A phenylalanine on a strand, with arginines close by in the sequence, marked the binding site on the target, a GYF domain-containing protein from Pseudomonadota. The binder was an antibody Fv. All structures and binding effects described here were computed, not measured.

Target: MSDVATLKSATTNKWWVQIRGRAFGPYSIEQMATFLTEGRVRPTTLVSANGKSDWTEARRVMALRGLRKPANANDAEEAANVFVHAEIFSGSWMAFMAALESMGFVCDLGPGLWLVRTRFTSGIIRNALSQTLERGDRFVVIDATRDRLAWFNLGPEVDVRINKVWNGPLRVEAANEQR

Starting design: VH: QVQLQQSGPGLVKPSGTLSLTCAVSGASNYHFSYDSWVRQSPGRGLEWIGGIHDNGKINYSPSLKSRVTMSVDQPKNQFSLHLTSVTAADTAVYYCARLDSNGLYWGQGTLVTVSS VL: DIQLTQSPSSLSVSVGDRVTITCRASQAKSNSLAWYQQKPGKAPKLLLYAADKLDSGVPSRFSGSGSGTDFTLTISSLQPEDFATYYCQHYDRYSFFGGGTKVEIK

Here is the predicted structure of the unmutated complex.
């Protein structure tokens, strides 16, 4: 509980991202760090702190240039790879995804299936995710850190992101605007 | 590769309900996606029917709002369109579309004819 | 609710011509305006969004401008593959399309 709450409340900033002219959000600064690391938000991607105006390229926003990993230094050495499969029949989808993404780097693998690179144990993840859900929703969390990963036909975007997530550091380099 | 596959009947009787489903396959990213339905009458222009934002919010065309329902089946990565009380004016090619960080993707289109 | 009026409704032009298509909104709105190209039997293809931003893979001969109520799509030097119907769209909570402009060979 406290570890998840600490991670989720590290900042009060809310950010919106514009993709092909449409606004998406709000996202926490920790989610934005993840998107920047994964390349889903590029240096030229327009972002806003209010979702309505002042759309500015991510590379020009000082708060995002100095962006650091949401976790503190002691989490960099205990990276885990966790699979989550969920069936969500309630309206809790948005809260579930926000909680999931607050716990690490997420790669969407298909309907209701995610890979998460995280410093948290499967038990902590289960406890955090269950608090967002209603009776009748279900999920399973599988820690696969010490296993091998193989896949078939997930598409080129997932191919790139799965490797970044599975093998990537939990630490995010500041001002990653190259290429 | 992201692909959109439409399904549903191409012939609907007047006063009936038009029902279409769009299945999304390939890389699926919960964030930064917008799913929509658009129709086009033969020889006429495009008409937006409604859209589903990645935060779950659904908006319908004001002119169709009283007759239209859209829904999402998240586990199956599908979204659906239901249009009730159809008339000949609803005869059109119906398209589903997904906008995400990779691009704008379209279903193959379904000609739906409203006729007895 | 917003109405979009495209003009002209059709154009007869030659390869190499500069083509200008206008989209007028019934009310001043945000610059959330897109342009699409559609060929017969095909789904529309996104050309521009946010009034002046070129979508990935769209040739630089396409450009957009405008704000408020008046928006313009320009093809600087028409190519044979550009004969098509063009639509503007205002997108926000609701979305509205213009009536289309057919660009055909003279």
């Amino acid at each position: 509980m406290s570890d998840v709450a600490t991670l989720k409340s590290a900042t009060t900033n809310k950010w919106w991202v514009q993709i092909r002219g449409r606004a998406f959000g709000p996202y926490s600064i920790e989610q934005m760090a993840t998107f920047l690391t994964e390349g889903r938000v590029r240096p030229t991607t327009l972002v806003s702190a209010n979702g309505k105006s002042d759309w500015t390229e991510a590379r020009r926003v000082m708060a995002l240039r100095g962006l650091r990993k949401p976790a503190n230094a002691n989490d960099a050495e205990e990276a885990a790879n966790v699979f989550v499969h969920a069936e969500i029949f309630s309206g809790s989808w948005m809260a579930f995804m926000a909680a999931l993404e607050s716990m690490g780097f997420v790669c969407d693998l298909g309907p209701g299936l995610w890979l998460v690179r995280t410093r948290f144990t499967s038990g902590i993840i289960r406890n955090a995710l269950s608090q967002t859900l209603e009776r009748g929703d279900r999920f399973v969390v599988i820690d696969a850190t010490r296993d091998r990963l193989a896949w078939f036909n997930l598409g080129p975007e997932v191919d790139v992101r799965i490797n970044k997530v599975w093998n990537g550091p939990l630490r995010v380099e500041a001002a990653n605007e190259q290429r | 590769q992201v692909q959109l596959q439409q399904s549903g009947p191409g012939l609907v009787k007047p006063s009936g309900t038009l029902s279409l489903t769009c299945a999304v396959s390939g890389a699926s990213n919960y964030h930064f996606s917008y799913d929509s339905w658009v129709r086009q009458s033969p020889g006429r222009g495009l008409e937006w029917i409604g859209g589903i934002h990645d935060n779950g919010k659904i908006n319908y065309s004001p002119s169709l709002k009283s007759r239209v329902t859209m829904s999402v089946d998240q586990p199956k990565n599908q979204f659906s369109l239901h249009l009730t009380s159809v008339t000949a004016a609803d005869t059109a090619v119906y398209y589903c579309a997904r906008l995400d960080s990779n691009g704008l993707y379209w279903g193959q289109g379904t000609l739906v004819t409203v006729s007895s | 609710d917003i109405q979009l009026t495209q003009s002209p409704s059709s154009l007869s032009v030659s390869v190499g011509d500069r083509v200008t298509i206008t989209c007028r909104a019934s009310q001043a709105k945000s610059n959330s305006l897109a342009w699409y190209q559609q060929k017969p039997g095909k789904a529309p293809k996104l050309l521009l969004y946010a009034a002046d931003k070129l979508d990935s893979g769209v040739p630089s001969r396409f450009s957009g401008s405008g704000s408020g109520t008046d928006f313009t799509l320009t093809i600087s030097s028409l190519q044979p593959e550009d004969f098509a119907t063009y639509y503007c769209q205002h997108y926000d909570r609701y979305s509205f399309f213009g009536g289309g402009t057919k660009v055909e060979i003279k």

Numbering ran sequentially along each chain, not by an antibody scheme, and binder residues are labelled heavy or light. At the start, heavy F32 lay against that phenylalanine, target F24, and the nonpolar patch beside it, while both chains met target R20 and R22.

## Variant 1: heavy F32Y

Carrying heavy F32Y, the Fv was predicted to bind more weakly than the start, which remained the working design. In CDR-H1, the phenylalanine had contacted target V17, I19, F24, Y27, F35, R40 and V41. The variant could not be placed reliably, so its contacts were unknown. A plausible cause was the added hydroxyl, which needs both room and a polar partner in these largely hydrophobic surroundings.

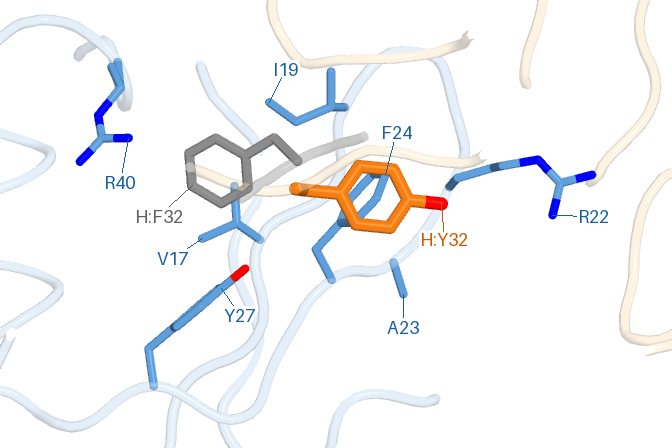
Heavy F32Y laid onto the earlier pose, with the old side chain gray, the new one orange, and target residues including V17, I19, F24 and Y27 blue. Throughout, dashed lines are the polar contacts of just the one model drawn; only those that persist from model to model count as bonds in the text.

## Variant 2: heavy S101N, light Y91R

Heavy S101N and light Y91R on the binder: predicted binding went down, and neither was kept. Heavy S101 in CDR-H3 had touched target I19 and made a backbone hydrogen bond to target R20. Light Y91 in CDR-L3 had rested on target G21 and R22. No dependable structure emerged. An arginine may have been repelled by the target's own arginines, but the substitutions were not separated.

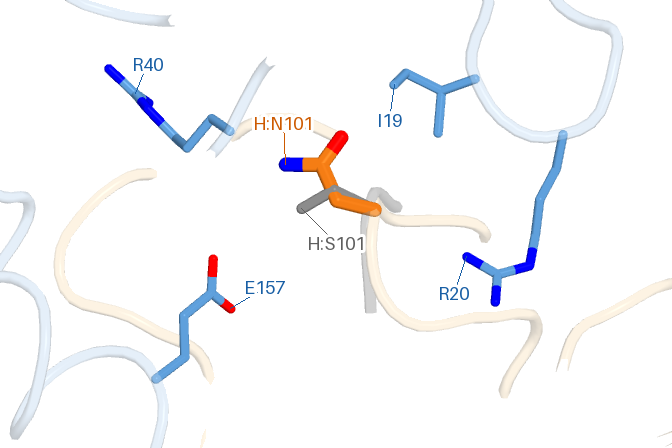
Heavy S101N laid onto the earlier pose, near target I19, R20 and R40.

## Variant 3: heavy Y30H, heavy F32D

Computed affinity after heavy Y30H and F32D stood below that of the working design, and both were dropped. Heavy Y30 had leaned on target W93 and M97, and the variant's placement was uncertain. Burying a carboxylate in the nonpolar patch around heavy position 32 seemed the likelier penalty, although losing the tyrosine could also have mattered.

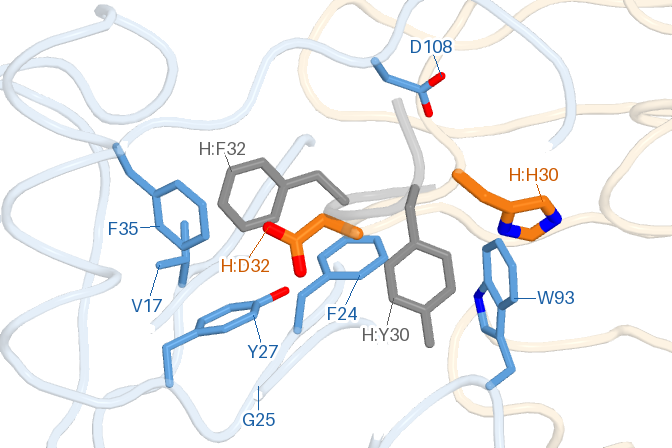
Heavy Y30H and F32D laid onto the earlier pose, with target V17, F24, Y27, F35 and W93.

## Variant 4: heavy H53Y

Against the target, the heavy H53Y variant was predicted to perform better, and it became the working design. The CDR-H2 histidine had contacted target F24 and hydrogen-bonded to the backbone of target A23. Tyrosine kept the ring contact and traded that bond for packing and a hydrogen bond with target R22, suggesting that its longer reach suited the arginine. Elsewhere, heavy N55 gained a bond to the target G25 backbone and heavy L99 reached target R22, while heavy D54 left target F24.

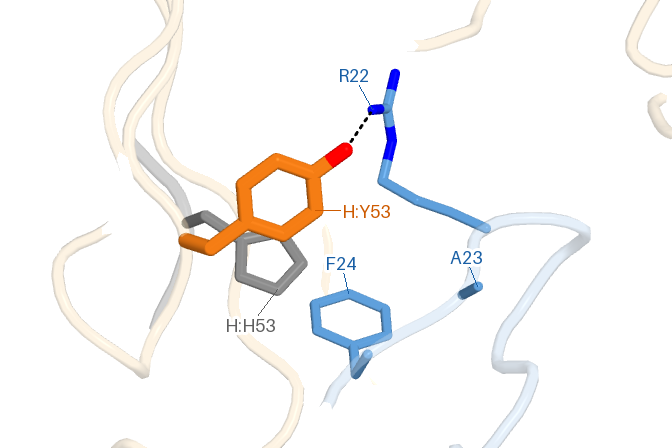
Heavy H53Y beside target R22, A23 and F24.

## Variant 5: heavy S33V

Introducing heavy S33V gave no real shift in modelled binding, so the serine stayed. Both side chains at this CDR-H1 position only grazed target F24, which probably left valine little surface to bury. A hydrogen bond appeared between light S56 and target R20 without evident benefit.

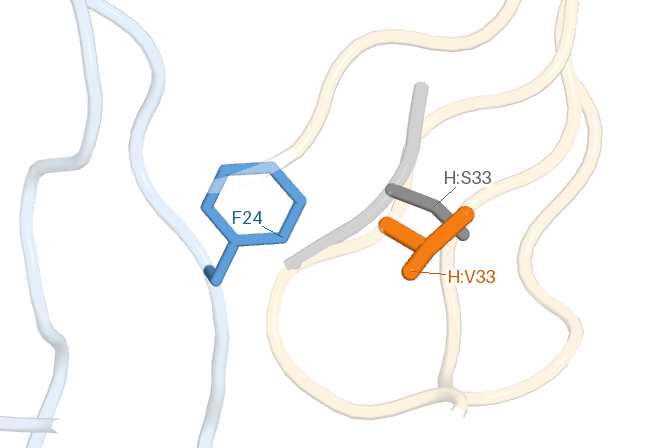
Heavy S33V near target F24.

## Variant 6: heavy L99M, light S95Y

Heavy L99M with light S95Y // predicted to be a worse binder // not kept. Methionine in CDR-H3 preserved the leucine's contacts with target R20 and R22. In CDR-L3, tyrosine pressed against target R22, which serine had only brushed. That arginine gained a hydrogen bond to light Q89 but lost its bond to heavy Y53 and its packing with heavy Y34. The light chain may have drawn it away from better partners.

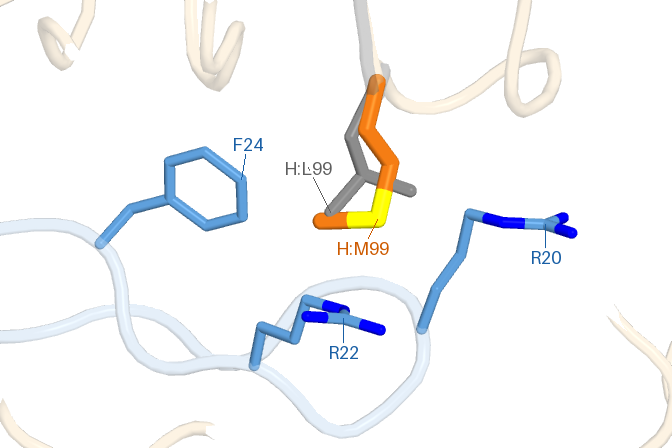
Heavy L99M with target R20, R22 and F24, the old binder laid onto the new pose.

## Variant 7: heavy F32L

Carrying heavy F32L, the Fv was expected to bind more strongly, and it replaced the working design. Leucine retained target V17, F24, Y27, F35 and R40, gave up target I19 and V41, and added a backbone hydrogen bond to target Y27. Heavy H31 and S101 engaged target R40, and light D55 packed against target R20. Heavy Y30 lost target W93, and heavy S101 lost its bond to target R20. A smaller, still nonpolar side chain may have let the loop settle more comfortably.

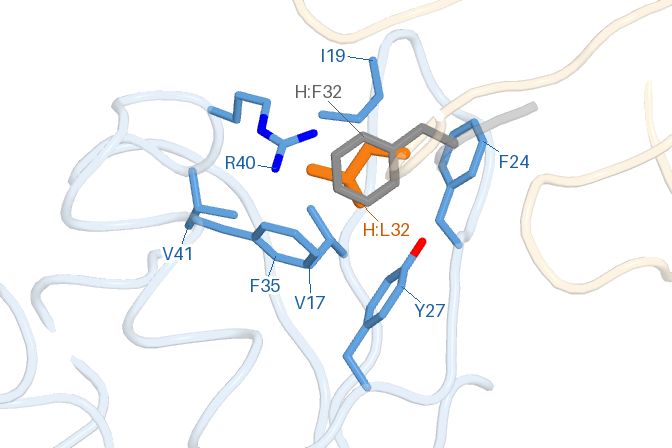
Heavy F32L among target V17, I19, F24, Y27, F35, R40 and V41.

## Variant 8: light Y91L

Light Y91L on the binder: predicted binding stayed flat, and the working design was unchanged. Leucine covered target G21 and R22 as tyrosine had, so the ring appeared dispensable. Light S32 gained a hydrogen bond to the target G21 backbone, and light L46 met target R20.

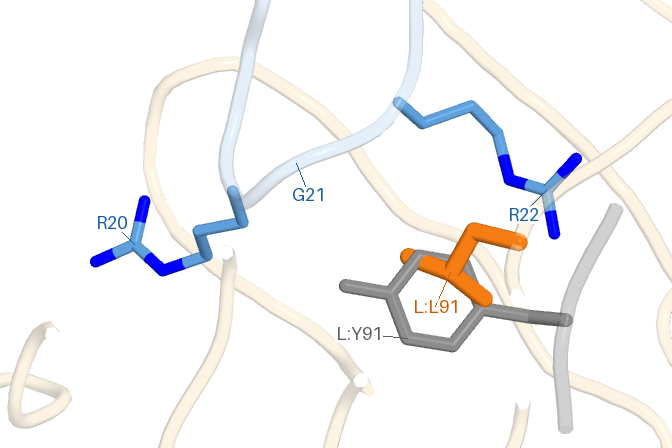
Light Y91L against target R20, G21 and R22.

## Variant 9: heavy N29Y

Modelled affinity after heavy N29Y stood about level with that of the working design, and the substitution was set aside. The CDR-H1 asparagine had hydrogen-bonded to target R40, whereas tyrosine merely skimmed target D108. Light D55 also lost its packing with target R20. Possible compensation came from heavy H31 meeting target Y27 and heavy S101 recovering its backbone bond to target R20.

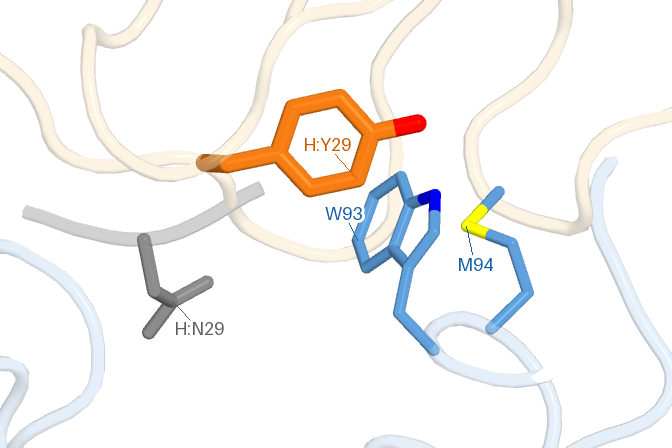
Heavy N29Y with target W93 and M94, the old binder laid onto the new pose.

## Variant 10: heavy Y34F, heavy D100S

Against the target, the variant with heavy Y34F and D100S performed worse in the prediction and was dropped. Heavy position 34 still contacted target R22 and F24, and heavy position 100 still scarcely reached target I19. Heavy L32 lost its backbone bond to target Y27, while heavy H31 gained packing with target R40 and light D92 a backbone bond to target R22. These contacts did not clearly explain the decline.

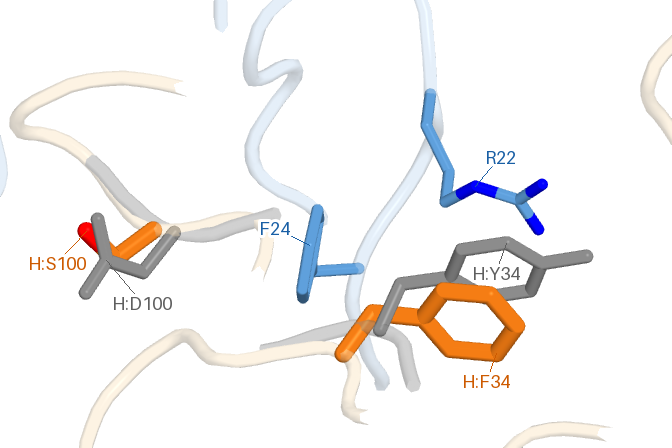
Heavy Y34F and D100S with target R22 and F24.

## Variant 11: heavy L32N, heavy S101R

Introducing heavy L32N and S101R brought a large decline in predicted binding, and neither was retained. The leucine had occupied the hydrophobic patch and the serine had adjoined target R40. The variant yielded no trustworthy pose. An amide among nonpolar groups and a positive charge beside an arginine could each have been costly.

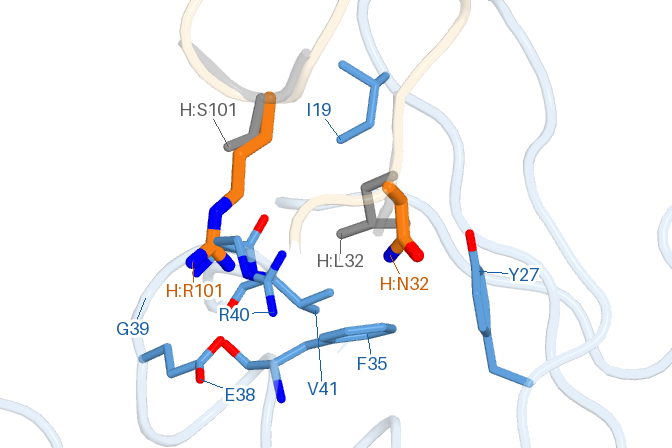
Heavy L32N and S101R laid onto the earlier pose, near target I19, Y27, F35 and R40.

## Variant 12: heavy L99F

Heavy L99F // computed as a roughly neutral change // not kept. Phenylalanine held target R20 and R22 and also reached target F24. Heavy H31 gained contacts with target E38 and R40, and heavy N55 bonded to the target P26 backbone. Losses may have offset these gains: the heavy L32 bond to target Y27, and the packing of heavy S101 with target R40 and light D55 with target R20.

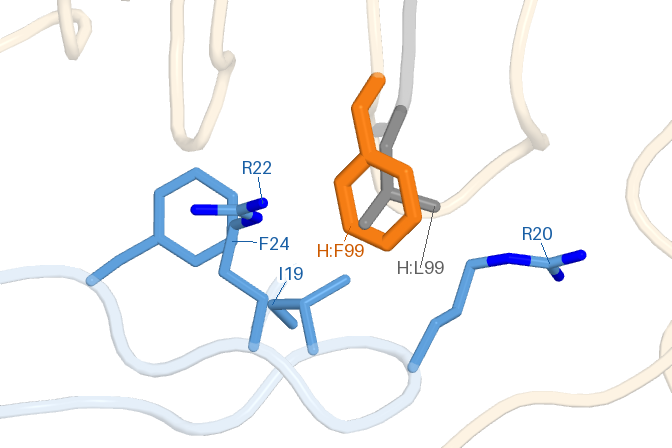
Heavy L99F beside target I19, R20, R22 and F24.

## Variant 13: heavy S33V, light D55E

Carrying heavy S33V and light D55E, the Fv was predicted to be a stronger binder, and both entered the working design. In CDR-L2, glutamate maintained the aspartate's salt bridge and packing with target R20, which gained a backbone hydrogen bond from heavy N102. Valine again hardly met target F24. Its neutrality in variant 5 hinted that the longer acid positioned the arginine better, although light D55E was never tried alone.

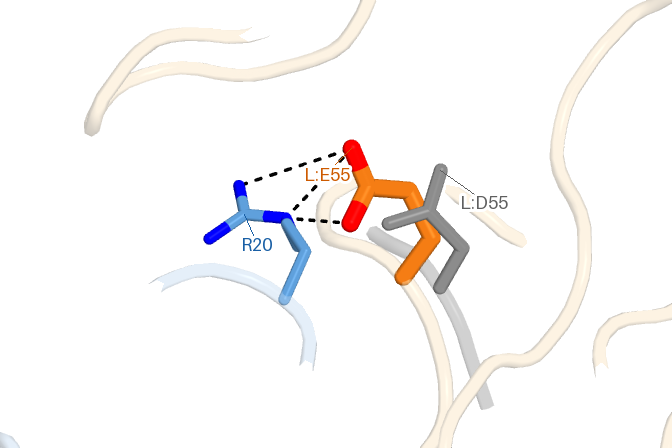
Light D55E facing target R20.

## Variant 14: heavy L104D, light Y91L

Heavy L104D and light Y91L on the binder: modelled binding went up, and both were carried forward. Neither residue at heavy position 104, in CDR-H3, contacted the target consistently. Light L91 stayed on target G21 and R22 but lacked the tyrosine's bond to the target R20 backbone. Heavy N29 and H31 gained hydrogen bonds to target E38, and heavy D100 a backbone bond to target R20. Backbone bonds from heavy H31 to target R40 and heavy L32 to target Y27 disappeared. Light Y91L had been neutral in an earlier background, so an indirect effect of the aspartate was plausible but unproven.

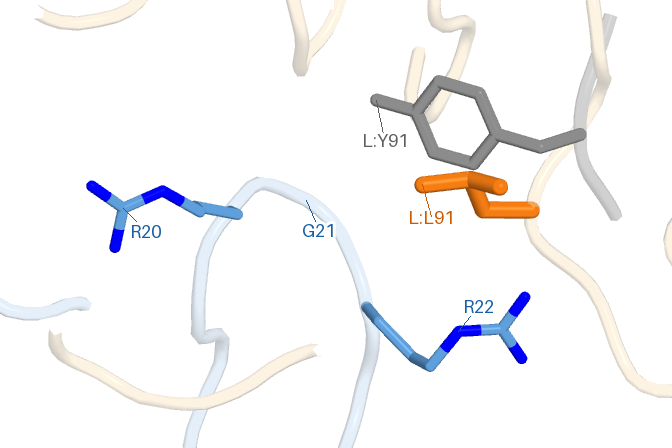
Light Y91L with target R20, G21 and R22.

## The resulting design

Variant 14 was the best overall, predicted to bind far better than the start and with a confidently modelled interface. It combined heavy F32L, S33V, H53Y and L104D with light D55E and Y91L.

Final design: VH: QVQLQQSGPGLVKPSGTLSLTCAVSGASNYHLVYDSWVRQSPGRGLEWIGGIYDNGKINYSPSLKSRVTMSVDQPKNQFSLHLTSVTAADTAVYYCARLDSNGDYWGQGTLVTVSS VL: DIQLTQSPSSLSVSVGDRVTITCRASQAKSNSLAWYQQKPGKAPKLLLYAADKLESGVPSRFSGSGSGTDFTLTISSLQPEDFATYYCQHLDRYSFFGGGTKVEIK

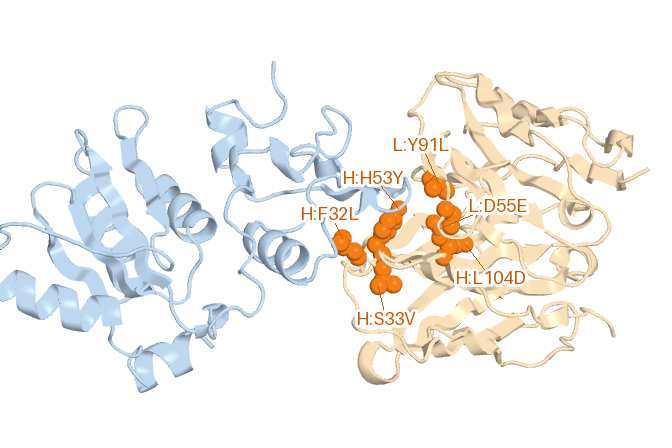
The whole final complex, with the target pale blue, the binder pale orange, and side chains that differ from the start as orange spheres.

## What the target wanted

The predictions favored a nonpolar side chain at heavy 32 against target V17, I19, F24, Y27 and F35, with leucine ahead of phenylalanine. At target R22 they favored tyrosine at heavy 53 for both packing and hydrogen bonding, alongside heavy Y34. Leucine or an aromatic residue served at heavy 99 and light 91. Target R20 was best met by an acid at light 55, probably glutamate, and by the CDR-H3 backbone, while polar heavy S28, N29 and H31 addressed target E38 and R40.

The predictions disfavored tyrosine at heavy 32 and gave no reward for extra bulk alone at heavy 29, 33 or 99. Less certainly, because the evidence came from paired substitutions, they argued against aspartate or asparagine at heavy 32, new arginines beside the target's arginines, and changes that pulled target R22 away from heavy Y34 and Y53.